# Sequence edits in a minibinder against a DUF2750 domain-containing protein

The target was a bacterial DUF2750 domain-containing protein.

Target sequence: MLGLKQDSIDQYNRFIEIVKKERLVWGLMSDSGWATAPSNEYEDTIIIPFWSHKAYAQRVATKEWATYKPTSIGFDEFVDSWLKGMNENGNIVGVNWNAHLIGKEIEPKDLAKDLLAK

Starting binder sequence: DYAKRKAGKYKLFAKLALLRALRIIERILRRGSPNEEEVEEVIENLRKAIEYAEEALEYVRKLAKQ

Modelled complex:
């Protein structure tokens, strides 16, 4: 329990550091659209997951996501369009989830605040 | 490639807004009566779903020009 929670926190901090530096975010996209998953923490809540590294997204592209490919989103588009729209719709962000689909879930407004902080 | 990614994003947002509206309707049906706030939330999410779908279509049309 504590190790998994600490790992999620470490992966969240890494996402913030790397995305601010590289100005790219990675999602998973197929011909049918962008990958989503049910929330592990909240009922009736859809998570849109994102990764700080192409390789992280690639490692999760297995089983039902095997046809999905890592697809980059620019920093400004991520914050101004994705997070803004997700916040308006009450959707939640999955951050650097591992191959078991375990990781930090965060509200778009809080993620945007951390990405925009100095 | 850009147009396809944008169309996919707005299609997803349209789907999520519609699912939220339908979930609220399902809750109302289980309870047997709506309240004013729920009705307004359904209407707002349906409007968003339409707007997002129109954005997605705009980008889909850009693919046809390529």
């Amino acid at each position: 329990m504590l190790g998994l929670k600490q790992d999620s926190i470490d992966q969240y901090n890494r996402f913030i550091e790397i995305v601010k530096k590289e100005r790219l975010v990675w999602g998973l996209m197929s011909d049918s659209g962008w990958a989503t998953a049910p929330s592990n923490e909240y009922e009736d809540t859809i998570i849109i997951p994102f990764w700080s590294h192409k390789a992280y997204a690639q490692r999760v592209a297995t089983k039902e996501w095997a046809t999905y490919k890592p697809t980059s989103i620019g920093f400004d588009e991520f914050v101004d369009s994705w997070l803004k729209g997700m916040n308006e719709n009450g959707n939640i962000v999955g951050v650097n989830w591992n191959a078991h689909l375990i990781g930090k879930e965060i509200e778009p407004k809080d993620l945007a605040k951390d990405l925009l902080a100095k | 490639d850009y147009a396809k990614r944008k169309a996919g994003k707005y299609k997803l947002f349209a789907k999520l807004a519609l699912l939220r509206a339908l979930r609220i309707i399902e809750r109302i049906l289980r309870r047997g009566s709506p309240n004013e706030e729920e009705v307004e939330e359904v209407i707002e999410n349906l409007r968003k779903a339409i707007e997002y779908a129109e954005e997605a279509l705009e980008y889909v049309r850009k693919l046809a020009k390529q």

All structures, and all gains, losses and neutral effects, were computed rather than measured.

## Design 1: positions 8 and 20

Editing the binder from G to A at position 8 and R to E at position 20 was predicted to be neutral for binding, relative to the start. Both sites lay in the first helix. A8 grazed target M29 and G33 as well as W34, while E20 lost arginine's faint contact with target N89. Neither edit was kept.

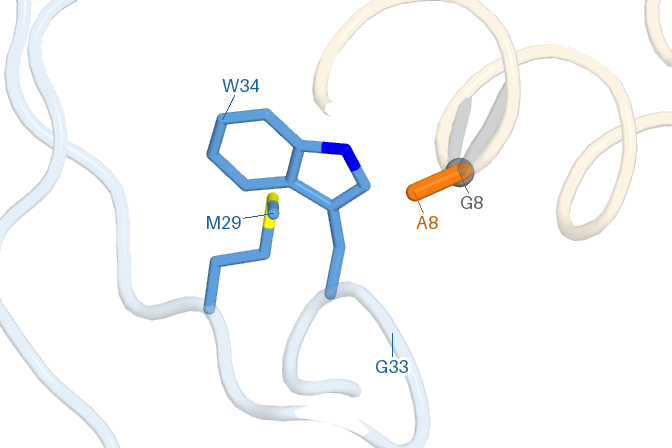
G to A at position 8 near target M29, G33 and W34, with the old residue gray, the new one orange and the target blue. These views use one predicted model apiece and draw its polar contacts as dashes; the discussion ignores those that don't recur across predictions.

## Design 2: positions 6, 16 and 23

K to E at position 6, L to R at position 16 and R to S at position 23, placed in the starting binder, shifted predicted binding unfavorably. E6 replaced a salt bridge to target E77 with a like-charge pairing, and S23 lost the hydrogen bond to the target D44 backbone. These losses may have outweighed new bonds from R16 to the backbone of target D44 and G90. The edits were dropped.

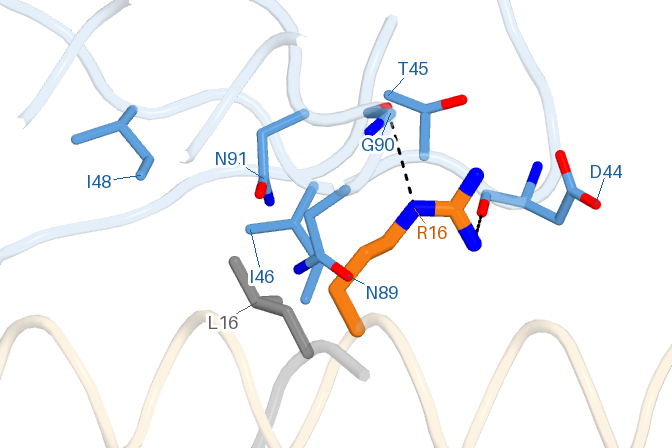
L to R at position 16, with target D44, I46, N89, G90 and N91.

## Design 3: positions 11 and 12

After K to L at position 11 and L to Y at position 12, modelled binding moved sharply downward, and the start remained the best design so far. K11 had hydrogen-bonded to the target S32 backbone, and L12 had rested against target T36 and I48. Tyrosine may have been too bulky there, but the binder could not be placed reliably, leaving the cause open.

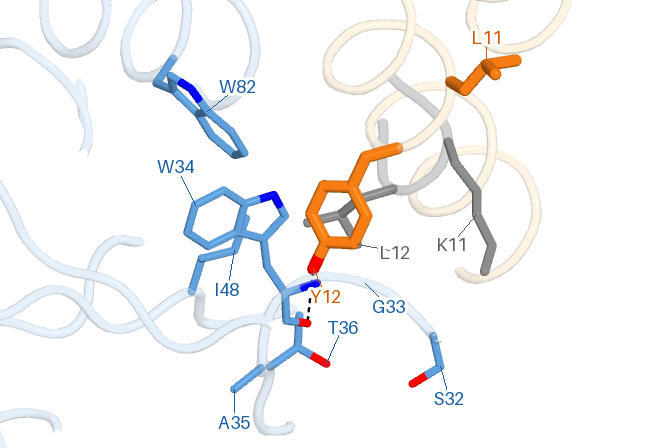
L to Y at position 12 and K to L at position 11, with target S32, T36 and I48.

## Design 4: positions 5 and 26

Following R to K at position 5 and E to K at position 26, predicted binding was enhanced, and both edits were carried forward. K5 preserved arginine's packing against target M29, W34 and T71 and the backbone hydrogen bond to W34, adding a bond to the target S72 backbone. K26 made no lasting contact, although its charge could have contributed.

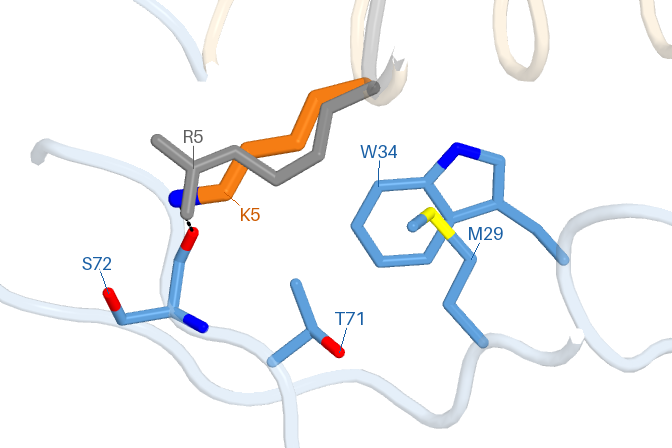
R to K at position 5, with target M29, W34, T71 and S72.

## Design 5: position 16

L to N at position 16 was predicted to be neutral relative to the best design so far and was not kept. Asparagine gave up hydrophobic contact with target I46 but lay against target N89 and hydrogen-bonded to N91, apparently an even exchange.

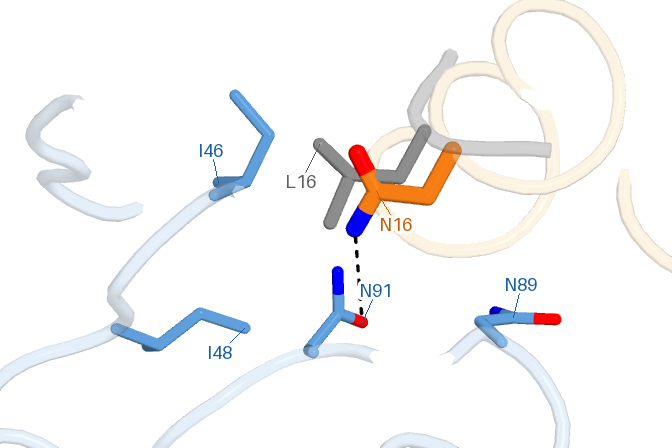
L to N at position 16, with target I46, I48, N89 and N91.

## Design 6: positions 5, 16 and 48

K to R at position 5, L to I at position 16 and K to G at position 48 shifted computed binding very unfavorably and were discarded. R5 traded the bond to target S72 for a salt bridge with E77, while I16 retained leucine's partners. In the binder's second helix, G48 lost a hydrogen bond to the target E88 backbone. Glycine may also have loosened that helix, but no edit was tested alone.

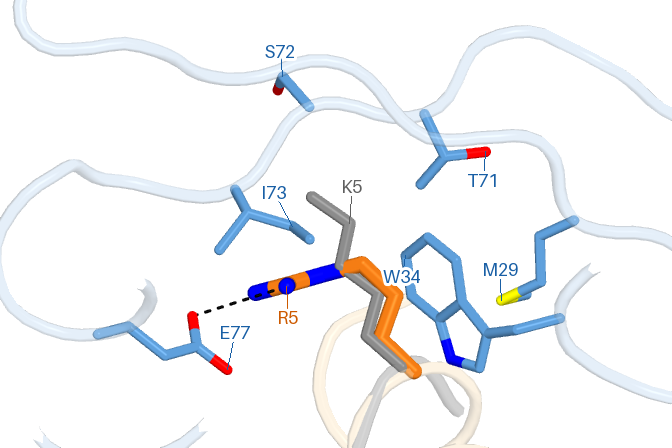
K to R at position 5, with target W34, S72 and E77.

## Design 7: positions 5 and 23

Per the model, binding moved downward after K to Y at position 5 and R to I at position 23. Y5 hydrogen-bonded to target E77 and W82 but lost the bonds to W34 and S72 and the packing against M29 and T71. I23 still met target D44, now with no complementary charge. Either change could have been responsible, and neither was kept.

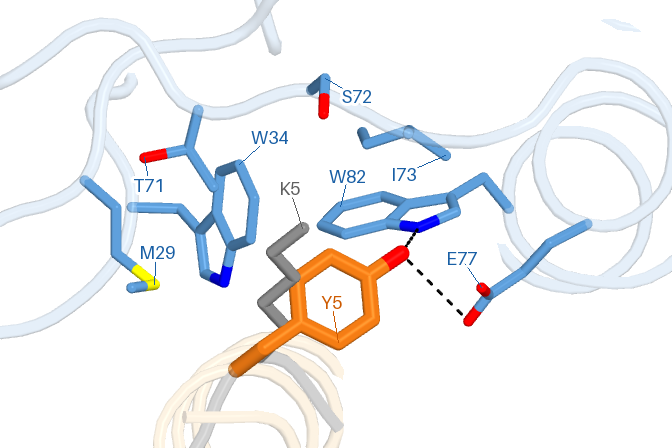
K to Y at position 5, with target W34, I73, E77 and W82.

## Design 8: positions 5, 6 and 20

Following K to H at position 5, K to R at position 6 and R to Y at position 20, predicted binding was greatly reduced. R6 maintained the salt bridge to target E77, but H5 and Y20 lost hydrogen bonds to the target backbone at S72 and N89, respectively. Histidine plausibly lacked lysine's reach, though its share of the loss was unresolved. All three edits were dropped.

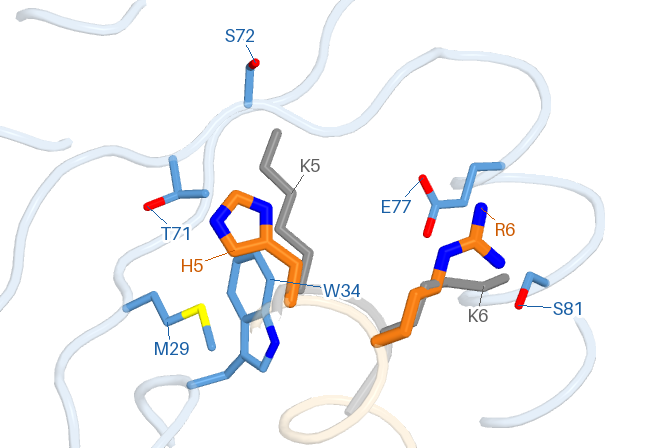
K to H at position 5 and K to R at position 6, with target W34, S72 and E77.

## Design 9: positions 9 and 23

K to L at position 9 with R to E at position 23 was predicted to be strongly detrimental and was not retained. K9 had engaged target E77, S81 and W82, and R23 had lain against target D44. Repulsion between binder E23 and target D44 was plausible, but no dependable binding arrangement emerged to support this.

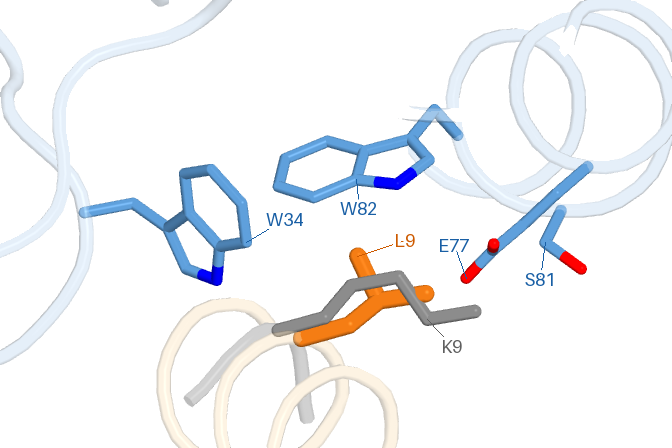
K to L at position 9, with target E77, S81 and W82.

## Design 10: position 9

K to M at position 9, placed in the best design so far, shifted predicted binding favorably and was kept. Methionine surrendered the salt bridge to target E77 and the hydrogen bond to S81, instead nestling against S81 and W82, while binder K6 took over bonding to S81. A flexible, uncharged chain probably suited the neighboring tryptophan ring.

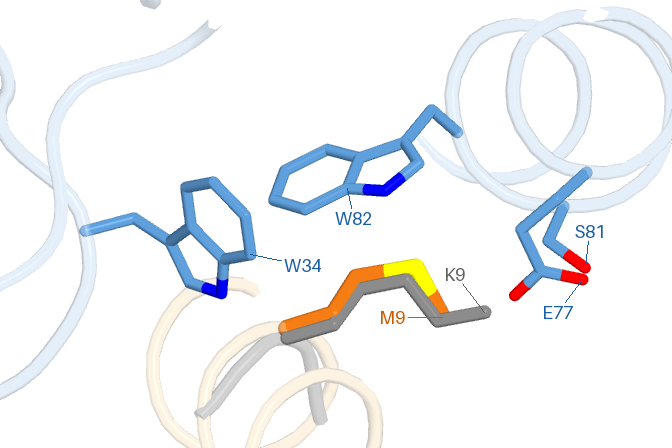
K to M at position 9, with target W34, E77, S81 and W82.

## Design 11: positions 5 and 13

After K to F at position 5 and F to H at position 13, modelled binding fell steeply, and both edits were discarded. The complex was too uncertain to assign new contacts. Chemically, F5 could not reproduce lysine's bond to the target S72 backbone, and H13 put a more polar ring where phenylalanine had covered target W82, G85 and M86.

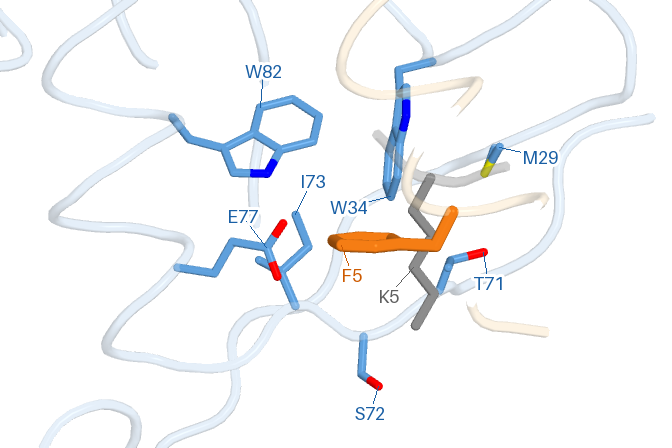
K to F at position 5, with target W34, T71 and S72.

## Design 12: position 22

Following L to K at position 22, predicted binding was essentially unaltered. Neither residue made a persistent contact with the target, which probably explained the tolerance. Leucine was retained.

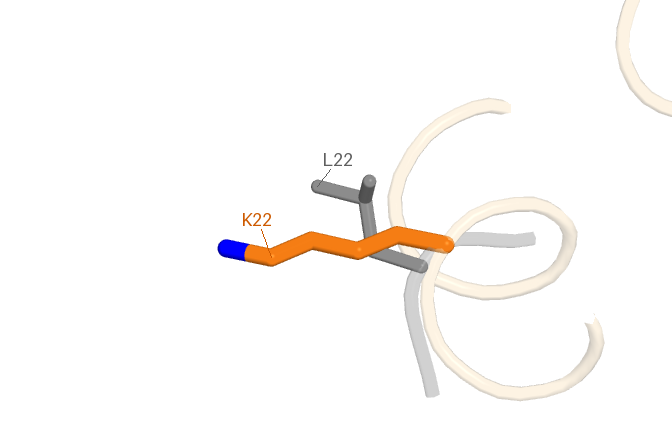
L to K at position 22, with no target residue near enough to draw.

## Design 13: position 12

L to I at position 12 was predicted to be detrimental to binding and was dropped. Both isomers touched target T36 and I48, so the contacts did not explain the loss.

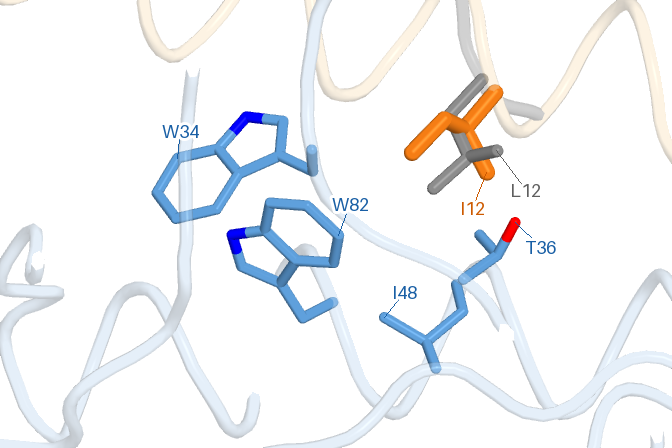
L to I at position 12, with target W34, T36, I48 and W82.

## Design 14: position 13

F to M at position 13 shifted computed binding very unfavorably, so phenylalanine stayed. Methionine reached the same target residues, W82, G85 and M86, while binder K6 lost its bond to target S81. The size of the loss suggested that a broad, rigid ring covered the helix surface at G85 better than a slender chain did.

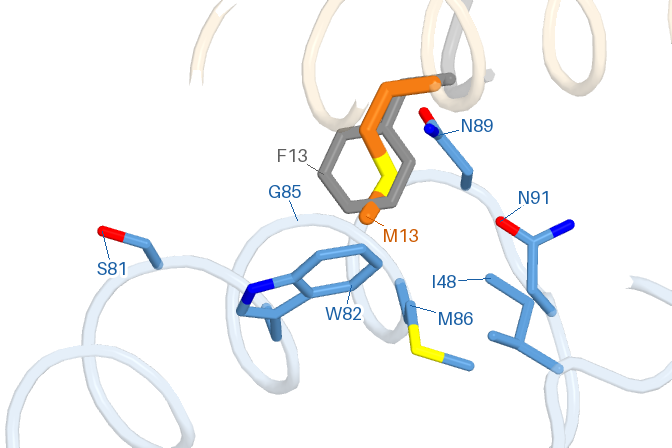
F to M at position 13, with target W82, G85 and M86.

## Design 15: positions 11, 12 and 20

Per the model, binding moved upward after K to E at position 11, L to V at position 12 and R to K at position 20, and all three were kept. E11 and K20 lost hydrogen bonds to the target backbone at S32 and N89, and V12 touched target I48 but no longer T36. Binder F13 gained a backbone hydrogen bond to target N89, but this had also appeared in designs that did not improve. The contacts offered no clear explanation.

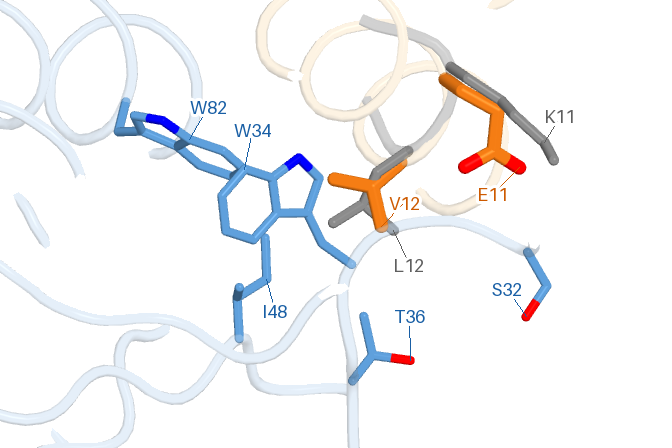
L to V at position 12 and K to E at position 11, with target S32, T36 and I48.

## Design 16: position 12

Following V to I at position 12, predicted binding was reduced, and valine was retained. Isoleucine kept the contact with target I48 and restored the one with T36. Its extra carbon may have crowded the site, so that touching more of the target did not mean fitting it better.

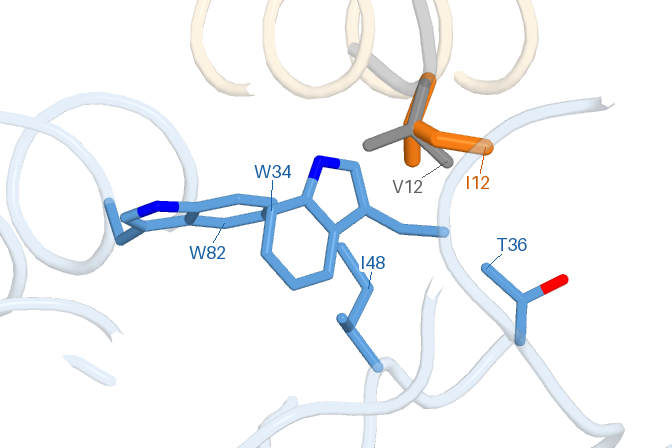
V to I at position 12, with target W34, T36, I48 and W82.

## The final design and the target's preferences

Design 15 was the best overall and was predicted to bind far better than the start, with a confidently modelled interface. Its new residues were K5, M9, E11, V12, K20 and K26.

Final binder sequence: DYAKKKAGMYEVFAKLALLKALRIIKRILRRGSPNEEEVEEVIENLRKAIEYAEEALEYVRKLAKQ

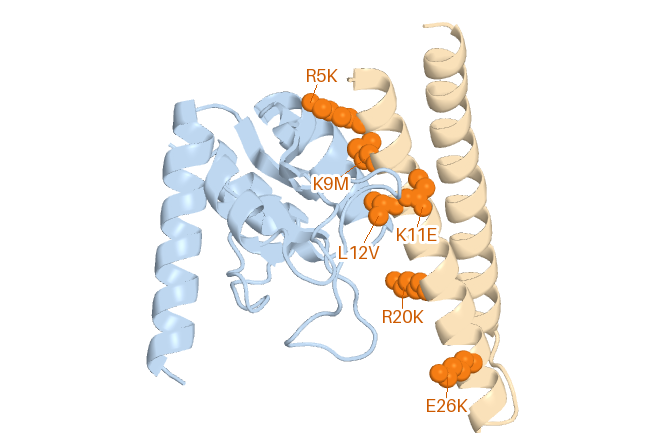
The final complex, with the target pale blue, the binder pale orange and side chains differing from the start as orange spheres.

The predictions favored a nonpolar center on the binder's first helix: aromatic F13 against target W82, G85 and M86, flexible M9 against target S81 and W82, and compact V12 against target I48. Position 16 accepted leucine or asparagine. Around this center, the favored design placed long, positively charged side chains near acidic groups or exposed backbone, with binder K4, K5, K6, R23 and K48 meeting target D31, S72, E77, D44 and E88, respectively.

Single edits argued against isoleucine at position 12 and methionine at position 13. With less certainty, because they came alongside other edits, the predictions also disfavored rings at position 5, tyrosine at 12, histidine at 13, glycine at 48, and acidic residues at 6 or 23, opposite the target's own negative charges.